Client: The target is a CspA-family cold shock protein from Pedobacter, or possibly one domain of it: MKRIGKIINLNYALGIGEISDRNDQEIFFDIADISGVAEPNCTVQFEIEMKLQGLRAIKVIPIDSSN

The starting binder is an antibody Fv, numbered sequentially along each chain: VH: QVQLVQSGAEVKKPGASVKVSCKASGYNFLNLIIHWVRQAPGQRLEWMGDIVIVVGETGYNQKFKGRVTITRDTSASTAYMELSSLRSEDTAVYYCARLVNNDNTSWGQGTLVTVSS VL: DIVMTQSPLSLPVTPGEPASISCRSRQSLLFGGGYTFLAWYLQKPGQSPQLLIYKASNRASGVPDRFSGSGSGTDFTLKISRVEAEDVGVYYCFQSVKWRRTFGGGTKLEIK

Backbone model:
Amino acid sequence: MKRIGKIINLNYALGIGEISDRNDQEIFFDIADISGVAEPNCTVQFEIEMKLQGLRAIKVIPIDSSN
Amino acid sequence: QVQLVQSGAEVKKPGASVKVSCKASGYNFLNLIIHWVRQAPGQRLEWMGDIVIVVGETGYNQKFKGRVTITRDTSASTAYMELSSLRSEDTAVYYCARLVNNDNTSWGQGTLVTVSS
Amino acid sequence: DIVMTQSPLSLPVTPGEPASISCRSRQSLLFGGGYTFLAWYLQKPGQSPQLLIYKASNRASGVPDRFSGSGSGTDFTLKISRVEAEDVGVYYCFQSVKWRRTFGGGTKLEIK
Repeated sequence: MKRIGKIINLNYALGIGEISDRNDQEIFFDIADISGVAEPNCTVQFEIEMKLQGLRAIKVIPIDSSN
Repeated sequence: QVQLVQSGAEVKKPGASVKVSCKASGYNFLNLIIHWVRQAPGQRLEWMGDIVIVVGETGYNQKFKGRVTITRDTSASTAYMELSSLRSEDTAVYYCARLVNNDNTSWGQGTLVTVSS
Repeated sequence: DIVMTQSPLSLPVTPGEPASISCRSRQSLLFGGGYTFLAWYLQKPGQSPQLLIYKASNRASGVPDRFSGSGSGTDFTLKISRVEAEDVGVYYCFQSVKWRRTFGGGTKLEIK
């Protein structure tokens, strides 16, 4: 199930990013799970997976973020 | 560079609907987010909504109270904006645009929609 | 919606003189990582809007260096160091912090 959100934080020291959707629902992701170039405010598509630490975004793909 | 080319001017009566097309070229259409913005004569630019092309997900400005429907045809590399239940105050130029946070922002040429009785 | 307020609404300027346009947002446009997603557009008579400044202070390609953007948080300024006849049009500020984008009310720059 593909979902759309916006990257609202990238913490490279911890390797963790955060996505907010159109309803301001937030989910964390591992920066290593990003395909392509990511920056704050970038729109992404992603999937949700339940992990031991809770819900996480996976298969994070930037949309309209590069030429 | 993405190029956005819109359909021609329309004249409509109150209560009718209008559907404006926006054909994209010069970039991967599936990787676009297409925004719709209008401008009534002498008035400010007003954001109407957008569509994330790859999945077809839309977001709308509540001001239009569900009168706006944004769609796309990926095989035609074209986005559409339909505005229903037209009123005289809907007379405006309607733009499609790629609104990114860098130089790659691009606007269509605009489509004049005139609503008159 | 983030309300964007511009001043002045009309700005008559003598060619060669500076111009300054103000934009104020009701909410901070500062985003994670220190970015500010505030843009300035110029709409020349009869044309589509053209990007001048993005991320508060970055000039778009082809924009003369007499244009500069500044500001932070909620208060932003577009300056033109020396107005030329080709600068006539309406200037809009624009925020893309929220999904629902909003424009300022516009500032019409005219040659007097």

Where does it sit?

Consultant: It is modelled against strands that include target I4 to N9, S20, D21 and N41 to T43, loops carrying R22, E39 and P40, and the tail from P62 to N67. All structures and outcomes here are computed, not measured. Each variant is compared with the reference, the best design so far.

Client: Up, down or flat: how does heavy E57->D affect binding?

Consultant: Flat, by prediction. The shorter acid in CDR-H2 still lies against target I4 and forms a salt bridge with target R22, so either length seems to serve. The starting design remains the reference.

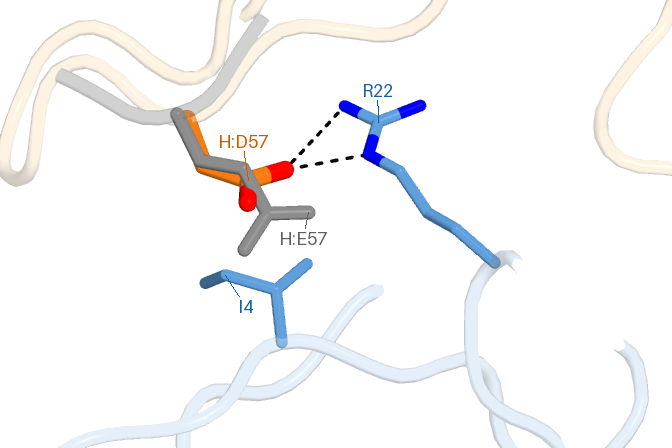
Heavy E57->D beside target I4 and R22, with the old side chain gray, the new one orange and target residues blue. In every panel, a dashed line is a polar contact in that particular model; a bond that most other predictions lack is treated as absent in the text.

Client: What's the likely effect of light Y35->L?

Consultant: Likely a gain in binding. Tyrosine and leucine at this CDR-L1 position both rest on target P40. A compact, nonpolar side chain may fit the proline ring better, though the contacts alone don't explain the gain. The swap enters the reference.

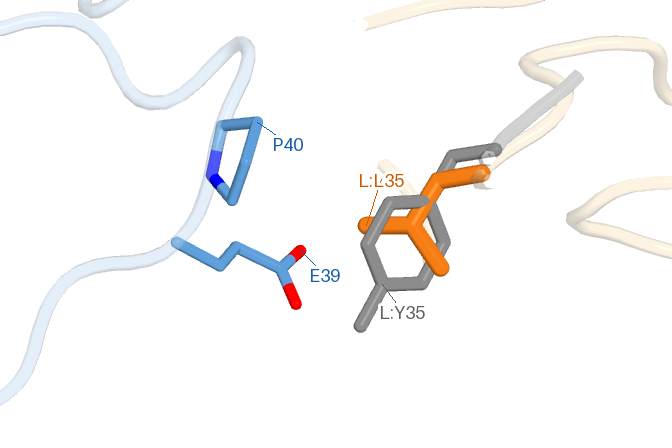
Light Y35->L with target E39 and P40.

Client: Does heavy N31->T/heavy D50->I/light L35->I disrupt association with the target?

Consultant: Yes, the prediction is severe disruption, with no reliable placement of the binder. In the reference, heavy N31 hydrogen-bonds backbone to backbone with target D64, heavy D50 pairs with target R22, and light L35 touches target P40. Isoleucine cannot replace that salt bridge, which may matter, but no swap is tested alone. None is kept.

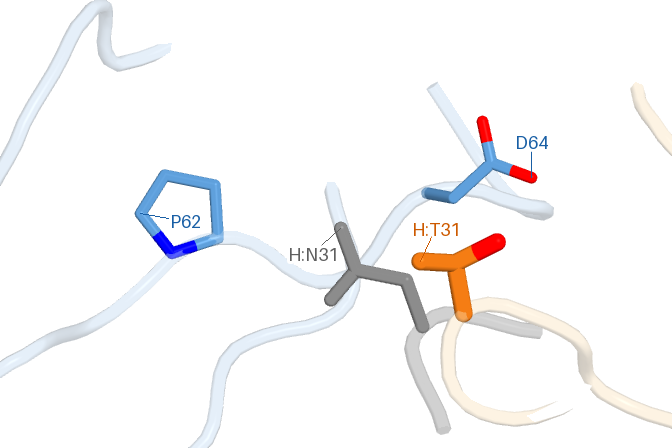
Heavy N31->T with target P62 and D64.

Client: How would you describe the impact of heavy V100->G/light V97->I?

Consultant: Positive, most likely. Glycine gives up the valine's contact with target D64, while light I97 keeps the backbone hydrogen bond to target K6. Meanwhile heavy N101 gains hydrogen bonds to target N41, and heavy R98 reaches the backbone of target S65. Glycine may let CDR-H3 settle more favorably, but the swaps share the credit, and both join the reference.

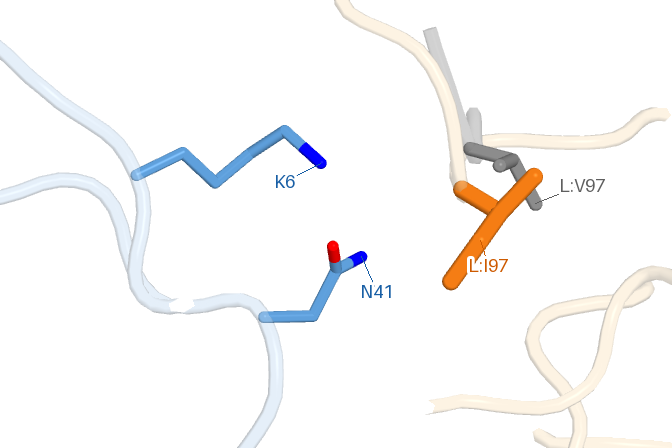
Light V97->I with target K6 and N41.

Client: Could heavy Y27->D/heavy V55->L/heavy G59->A give a tighter hold?

Consultant: No, the predicted hold stays similar. Heavy L55 extends from target I4 to K2, and heavy A59 leans on target R22, which glycine only grazes. But heavy D27 loses the tyrosine's faint contact with the tail, and heavy R98 lets go of target S65. These changes may cancel or simply matter little. The reference stands.

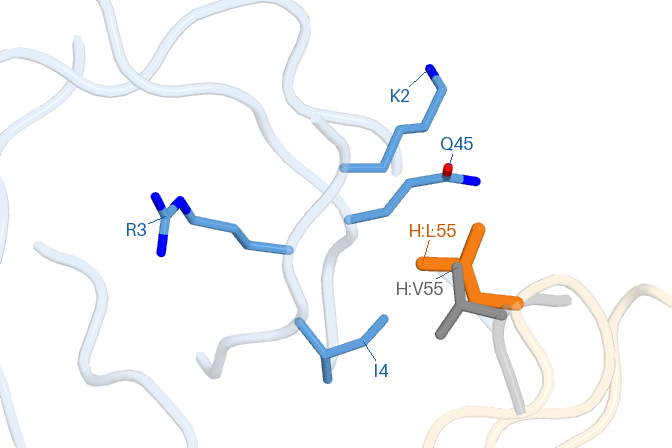
Heavy V55->L with target K2, R3, I4 and Q45.

Client: Can heavy E57->D, on this reference, out-bind it?

Consultant: No, it is predicted to tie. Aspartate again preserves the contact with target I4 and the salt bridge to R22. Heavy R98 loses its bond to target S65 without evident cost. The reference keeps glutamate.

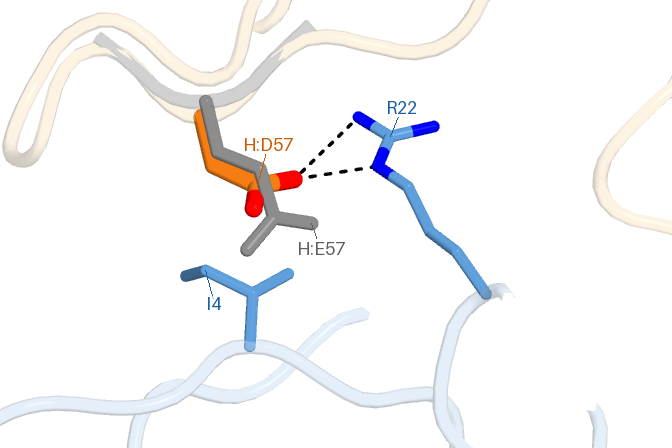
Heavy E57->D with target I4 and R22.

Client: Is binding up, down or flat with heavy Y27->N/light G32->S/light I97->V?

Consultant: Up, in the model. Light S32 hydrogen-bonds to the backbone of target I8, where glycine has no stable contact. Heavy N27 leaves the tail, and light V97 retains the backbone bond to target K6. Target E39 gains a hydrogen bond from heavy N102 and a salt bridge from light K55, while heavy R98 switches from target S65 to S66. The added polar contacts plausibly outweigh some lost packing on target I7 and N41, though no single swap can be credited. All three carry forward, restoring the original light V97.

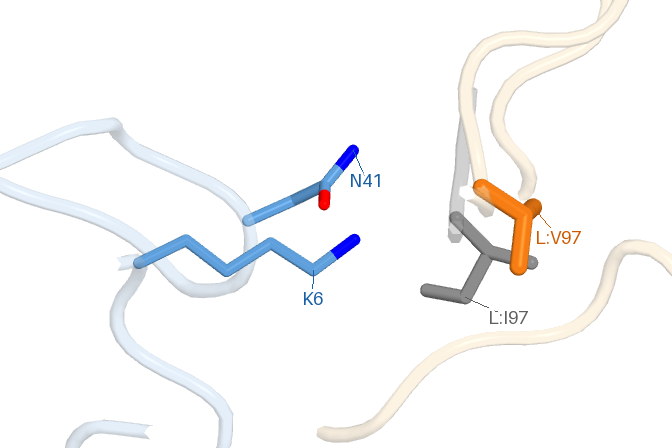
Light I97->V with target K6 and N41.

Client: What's the likely effect of heavy N31->W/heavy E57->H?

Consultant: Likely a loss in binding. Heavy W31 spreads over target Q45, I61 and I63 and keeps the backbone pairing with D64, but lacks asparagine's side-chain bond to that backbone. Heavy H57 still touches target I4, without the salt bridge to R22. The extra nonpolar surface apparently fails to repay the polar losses, and the reference stays.

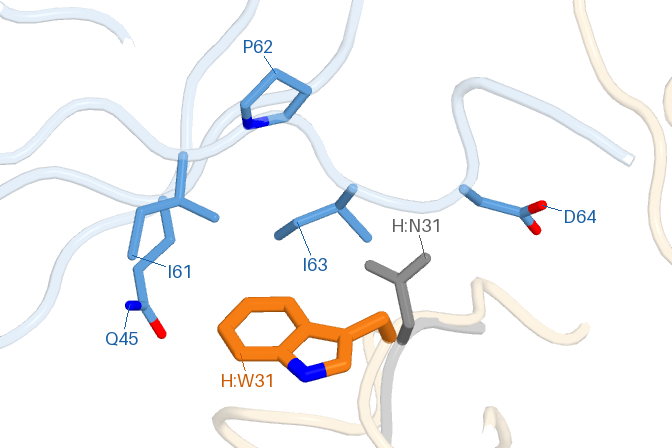
Heavy N31->W with target Q45, I61, P62, I63 and D64.

Client: Does heavy L32->K/heavy R98->Y disrupt association?

Consultant: Yes, it is predicted to weaken. Heavy K32 bonds to the backbone of target S66, whereas leucine only brushes I63 and D64. But heavy Y98 merely skims target N67, giving up arginine's salt bridge to D64 and its bond to S66. Heavy I33 also loses its backbone bond to target D64. I suspect the weakened grip on that aspartate, although the swaps aren't separated. Neither is kept.

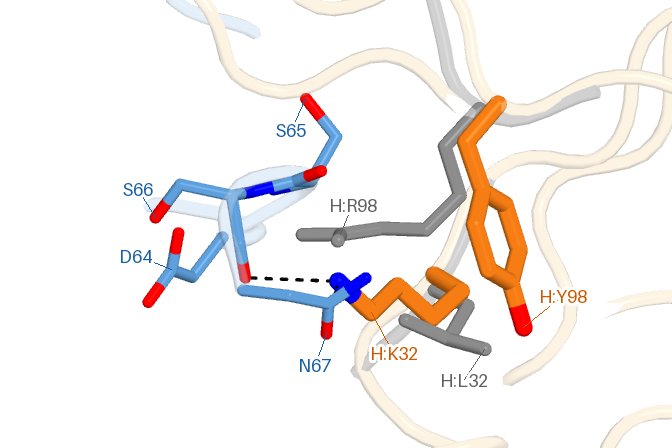
Heavy L32->K/heavy R98->Y with target D64, S65, S66 and N67.

Client: How would you describe the impact of heavy E57->D/heavy G100->R/light F31->Y?

Consultant: Strongly negative, most likely. Heavy D57 keeps its salt bridge, heavy R100 adds one to target D64, and light Y31 adds a bond to the backbone of target I7 while still covering I8, P40 and N41. Yet heavy R98, N102 and N104 lose hydrogen bonds to target S66, E39 and D64, respectively. Arginine in place of glycine may unsettle CDR-H3, but the tyrosine could contribute too. The reference is unchanged.

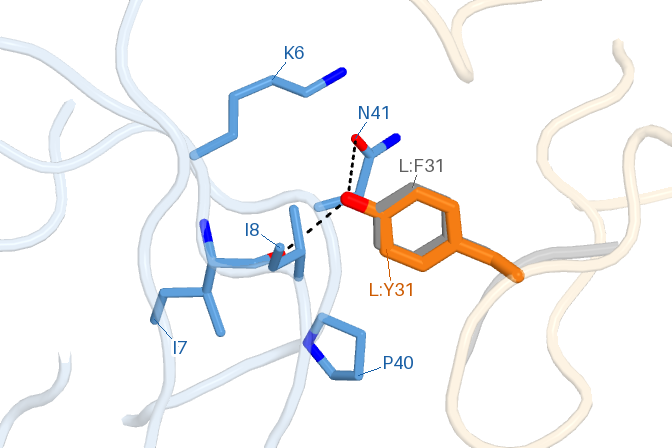
Light F31->Y with target K6, I7, I8, P40 and N41.

Client: Could heavy N27->Y/heavy E57->D/light F31->H tighten the hold?

Consultant: No, a looser hold is predicted. Heavy Y27 hardly reaches the tail, and heavy D57 still pairs with target R22. Light H31 keeps phenylalanine's packing partners and adds bonds to the backbone of target I7 and N41. However, heavy I33 loses target D64, and light K55 loses target E39. A more polar ring may suit this patch less well, though it isn't tested alone. The reference remains.

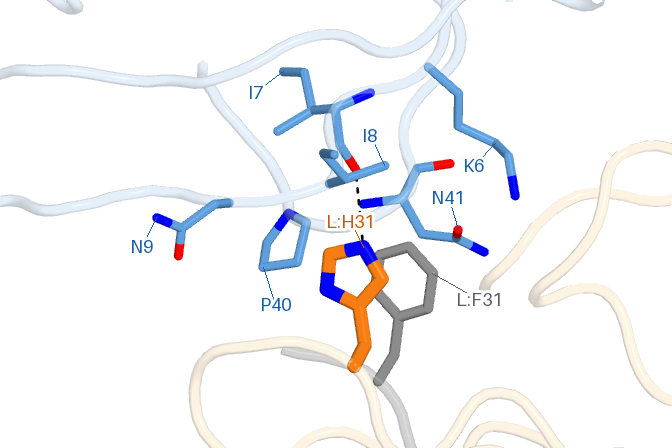
Light F31->H with target K6, I7, I8, N9, P40 and N41.

Client: Can heavy L32->I/heavy E57->W out-bind the reference?

Consultant: No, it is predicted to fall far short. Heavy I32 is as marginal a contact as leucine, but neighboring heavy N31 loses a bond to the backbone of target D64. Heavy W57 lies against target I4 and R22 with no charge to pair with the arginine. Both losses may contribute, and neither swap stays.

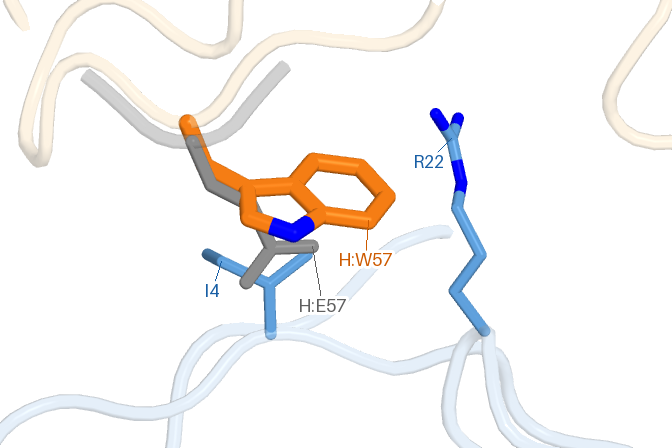
Heavy E57->W with target I4 and R22.

Client: Up, down or flat for heavy E57->W alone?

Consultant: Down, by prediction, so it is set aside. Tryptophan touches target I4, but the salt bridge to R22 disappears, as does heavy I33's backbone bond to target D64. A new backbone bond from heavy T58 to target R22 doesn't compensate. Since aspartate ties with glutamate, the negative charge appears to be what counts. The milder drop also suggests that heavy L32->I adds a cost in the paired variant.

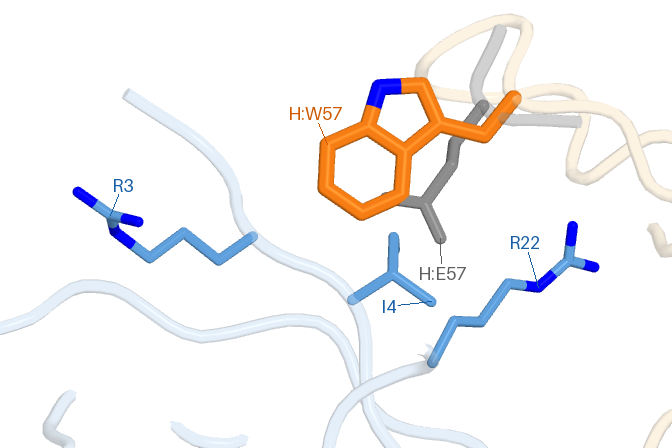
Heavy E57->W with target R3, I4 and R22.

Client: What's the likely effect of light F37->L?

Consultant: Likely a large loss in binding. Leucine still touches target N41, but heavy N102 and light K55 lose target E39, heavy I33 loses its backbone bond to target D64, and light R101 comes near the like-charged target K6. The flat aromatic ring in CDR-L1 may brace the surrounding interface in a way leucine cannot. The reference keeps phenylalanine.

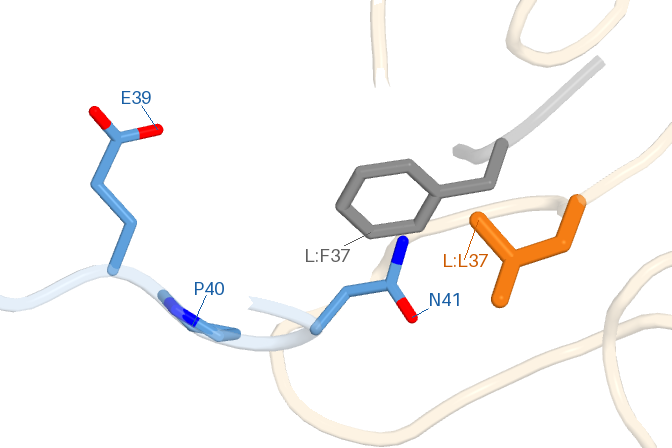
Light F37->L with target E39, P40 and N41.

Client: Does heavy E57->W/light W99->N disrupt association?

Consultant: Yes, severely, according to the prediction. Heavy W57 touches target R3 and I4 but again forfeits the salt bridge. In CDR-L3, light W99 spans target G5, K6, D21 and R22, whereas asparagine scarcely reaches K6. This fares worse than heavy E57->W alone, suggesting that the broad ring at light 99 matters in its own right. Neither swap is adopted.

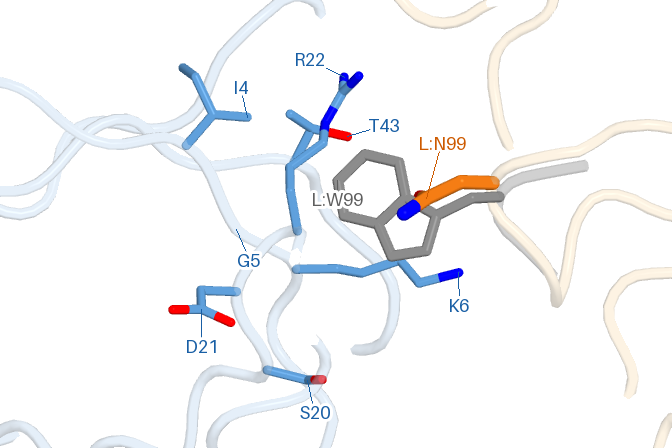
Light W99->N with target I4, G5, K6, S20, D21, R22 and T43.

Client: How would you describe the impact of heavy L32->K/light F37->R?

Consultant: Very negative, most likely. Light R37 trades phenylalanine's packing on target N41 for hydrogen bonds to N41 and the tail backbone, but sits near the positive target K6. Heavy K32, like leucine, only grazes target D64. The binder shifts, and heavy N31 and I33 lose contacts with target D64 and I63. Losing the ring may again be costly, perhaps compounded by repulsion, though the lysine could share the blame. The reference stays.

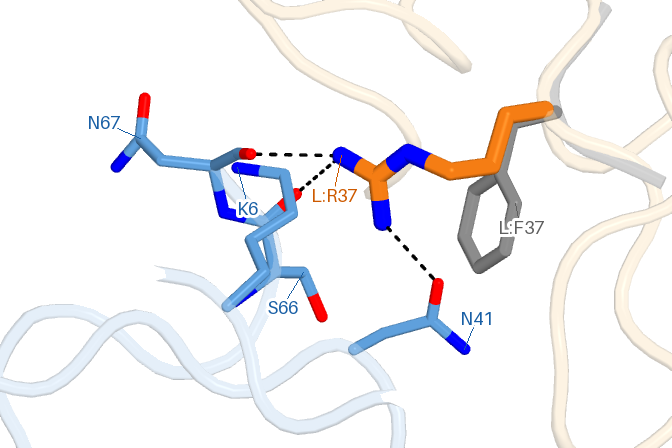
Light F37->R with target K6, N41, S66 and N67, with the old binder laid onto the new pose.

Client: Which design is best overall?

Consultant: The one carrying heavy Y27->N/heavy V100->G/light G32->S/light Y35->L. It is predicted to bind far better than the start, with a confidently modelled interface: VH: QVQLVQSGAEVKKPGASVKVSCKASGNNFLNLIIHWVRQAPGQRLEWMGDIVIVVGETGYNQKFKGRVTITRDTSASTAYMELSSLRSEDTAVYYCARLGNNDNTSWGQGTLVTVSS VL: DIVMTQSPLSLPVTPGEPASISCRSRQSLLFSGGLTFLAWYLQKPGQSPQLLIYKASNRASGVPDRFSGSGSGTDFTLKISRVEAEDVGVYYCFQSVKWRRTFGGGTKLEIK

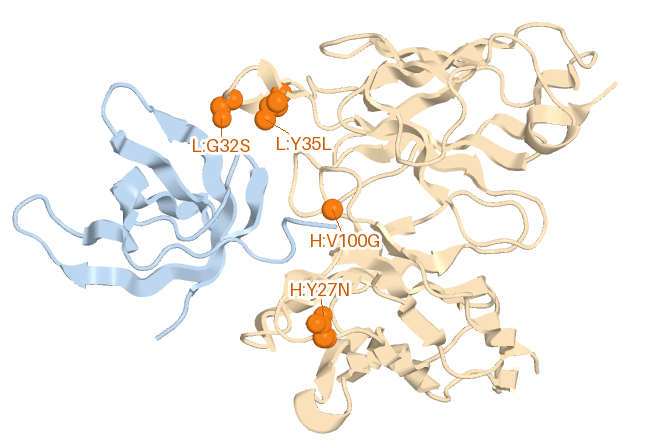
The whole final complex, with the target pale blue, the binder pale orange and side chains that differ from the start as orange spheres.

Client: So what does this target want from a binder?

Consultant: The predictions favor complementary charges around a nonpolar and aromatic center. Target R22 is met by heavy D50 and an acid of either length at heavy 57. Target D64 pairs with heavy R98 and hydrogen-bonds with heavy N31 and I33, while target E39 takes light K55 and heavy N102. Heavy I33, V52 and V55 cover the patch formed by target I4 and I63.

On the light chain, they favor tryptophan at 99 over target G5, K6, D21 and R22, phenylalanine at 37 against target N41, and leucine at 35 on target P40. Light F31, light S32 and heavy G100 also belong to the best design, though their support comes only from combined swaps.

They argue against removing the acid at heavy 57, shrinking light W99, replacing light F37 or, more tentatively, placing positive charge near target K6. A new hydrogen bond is no assurance of better predicted binding when established contacts with target R22, E39 or D64 are lost along the way.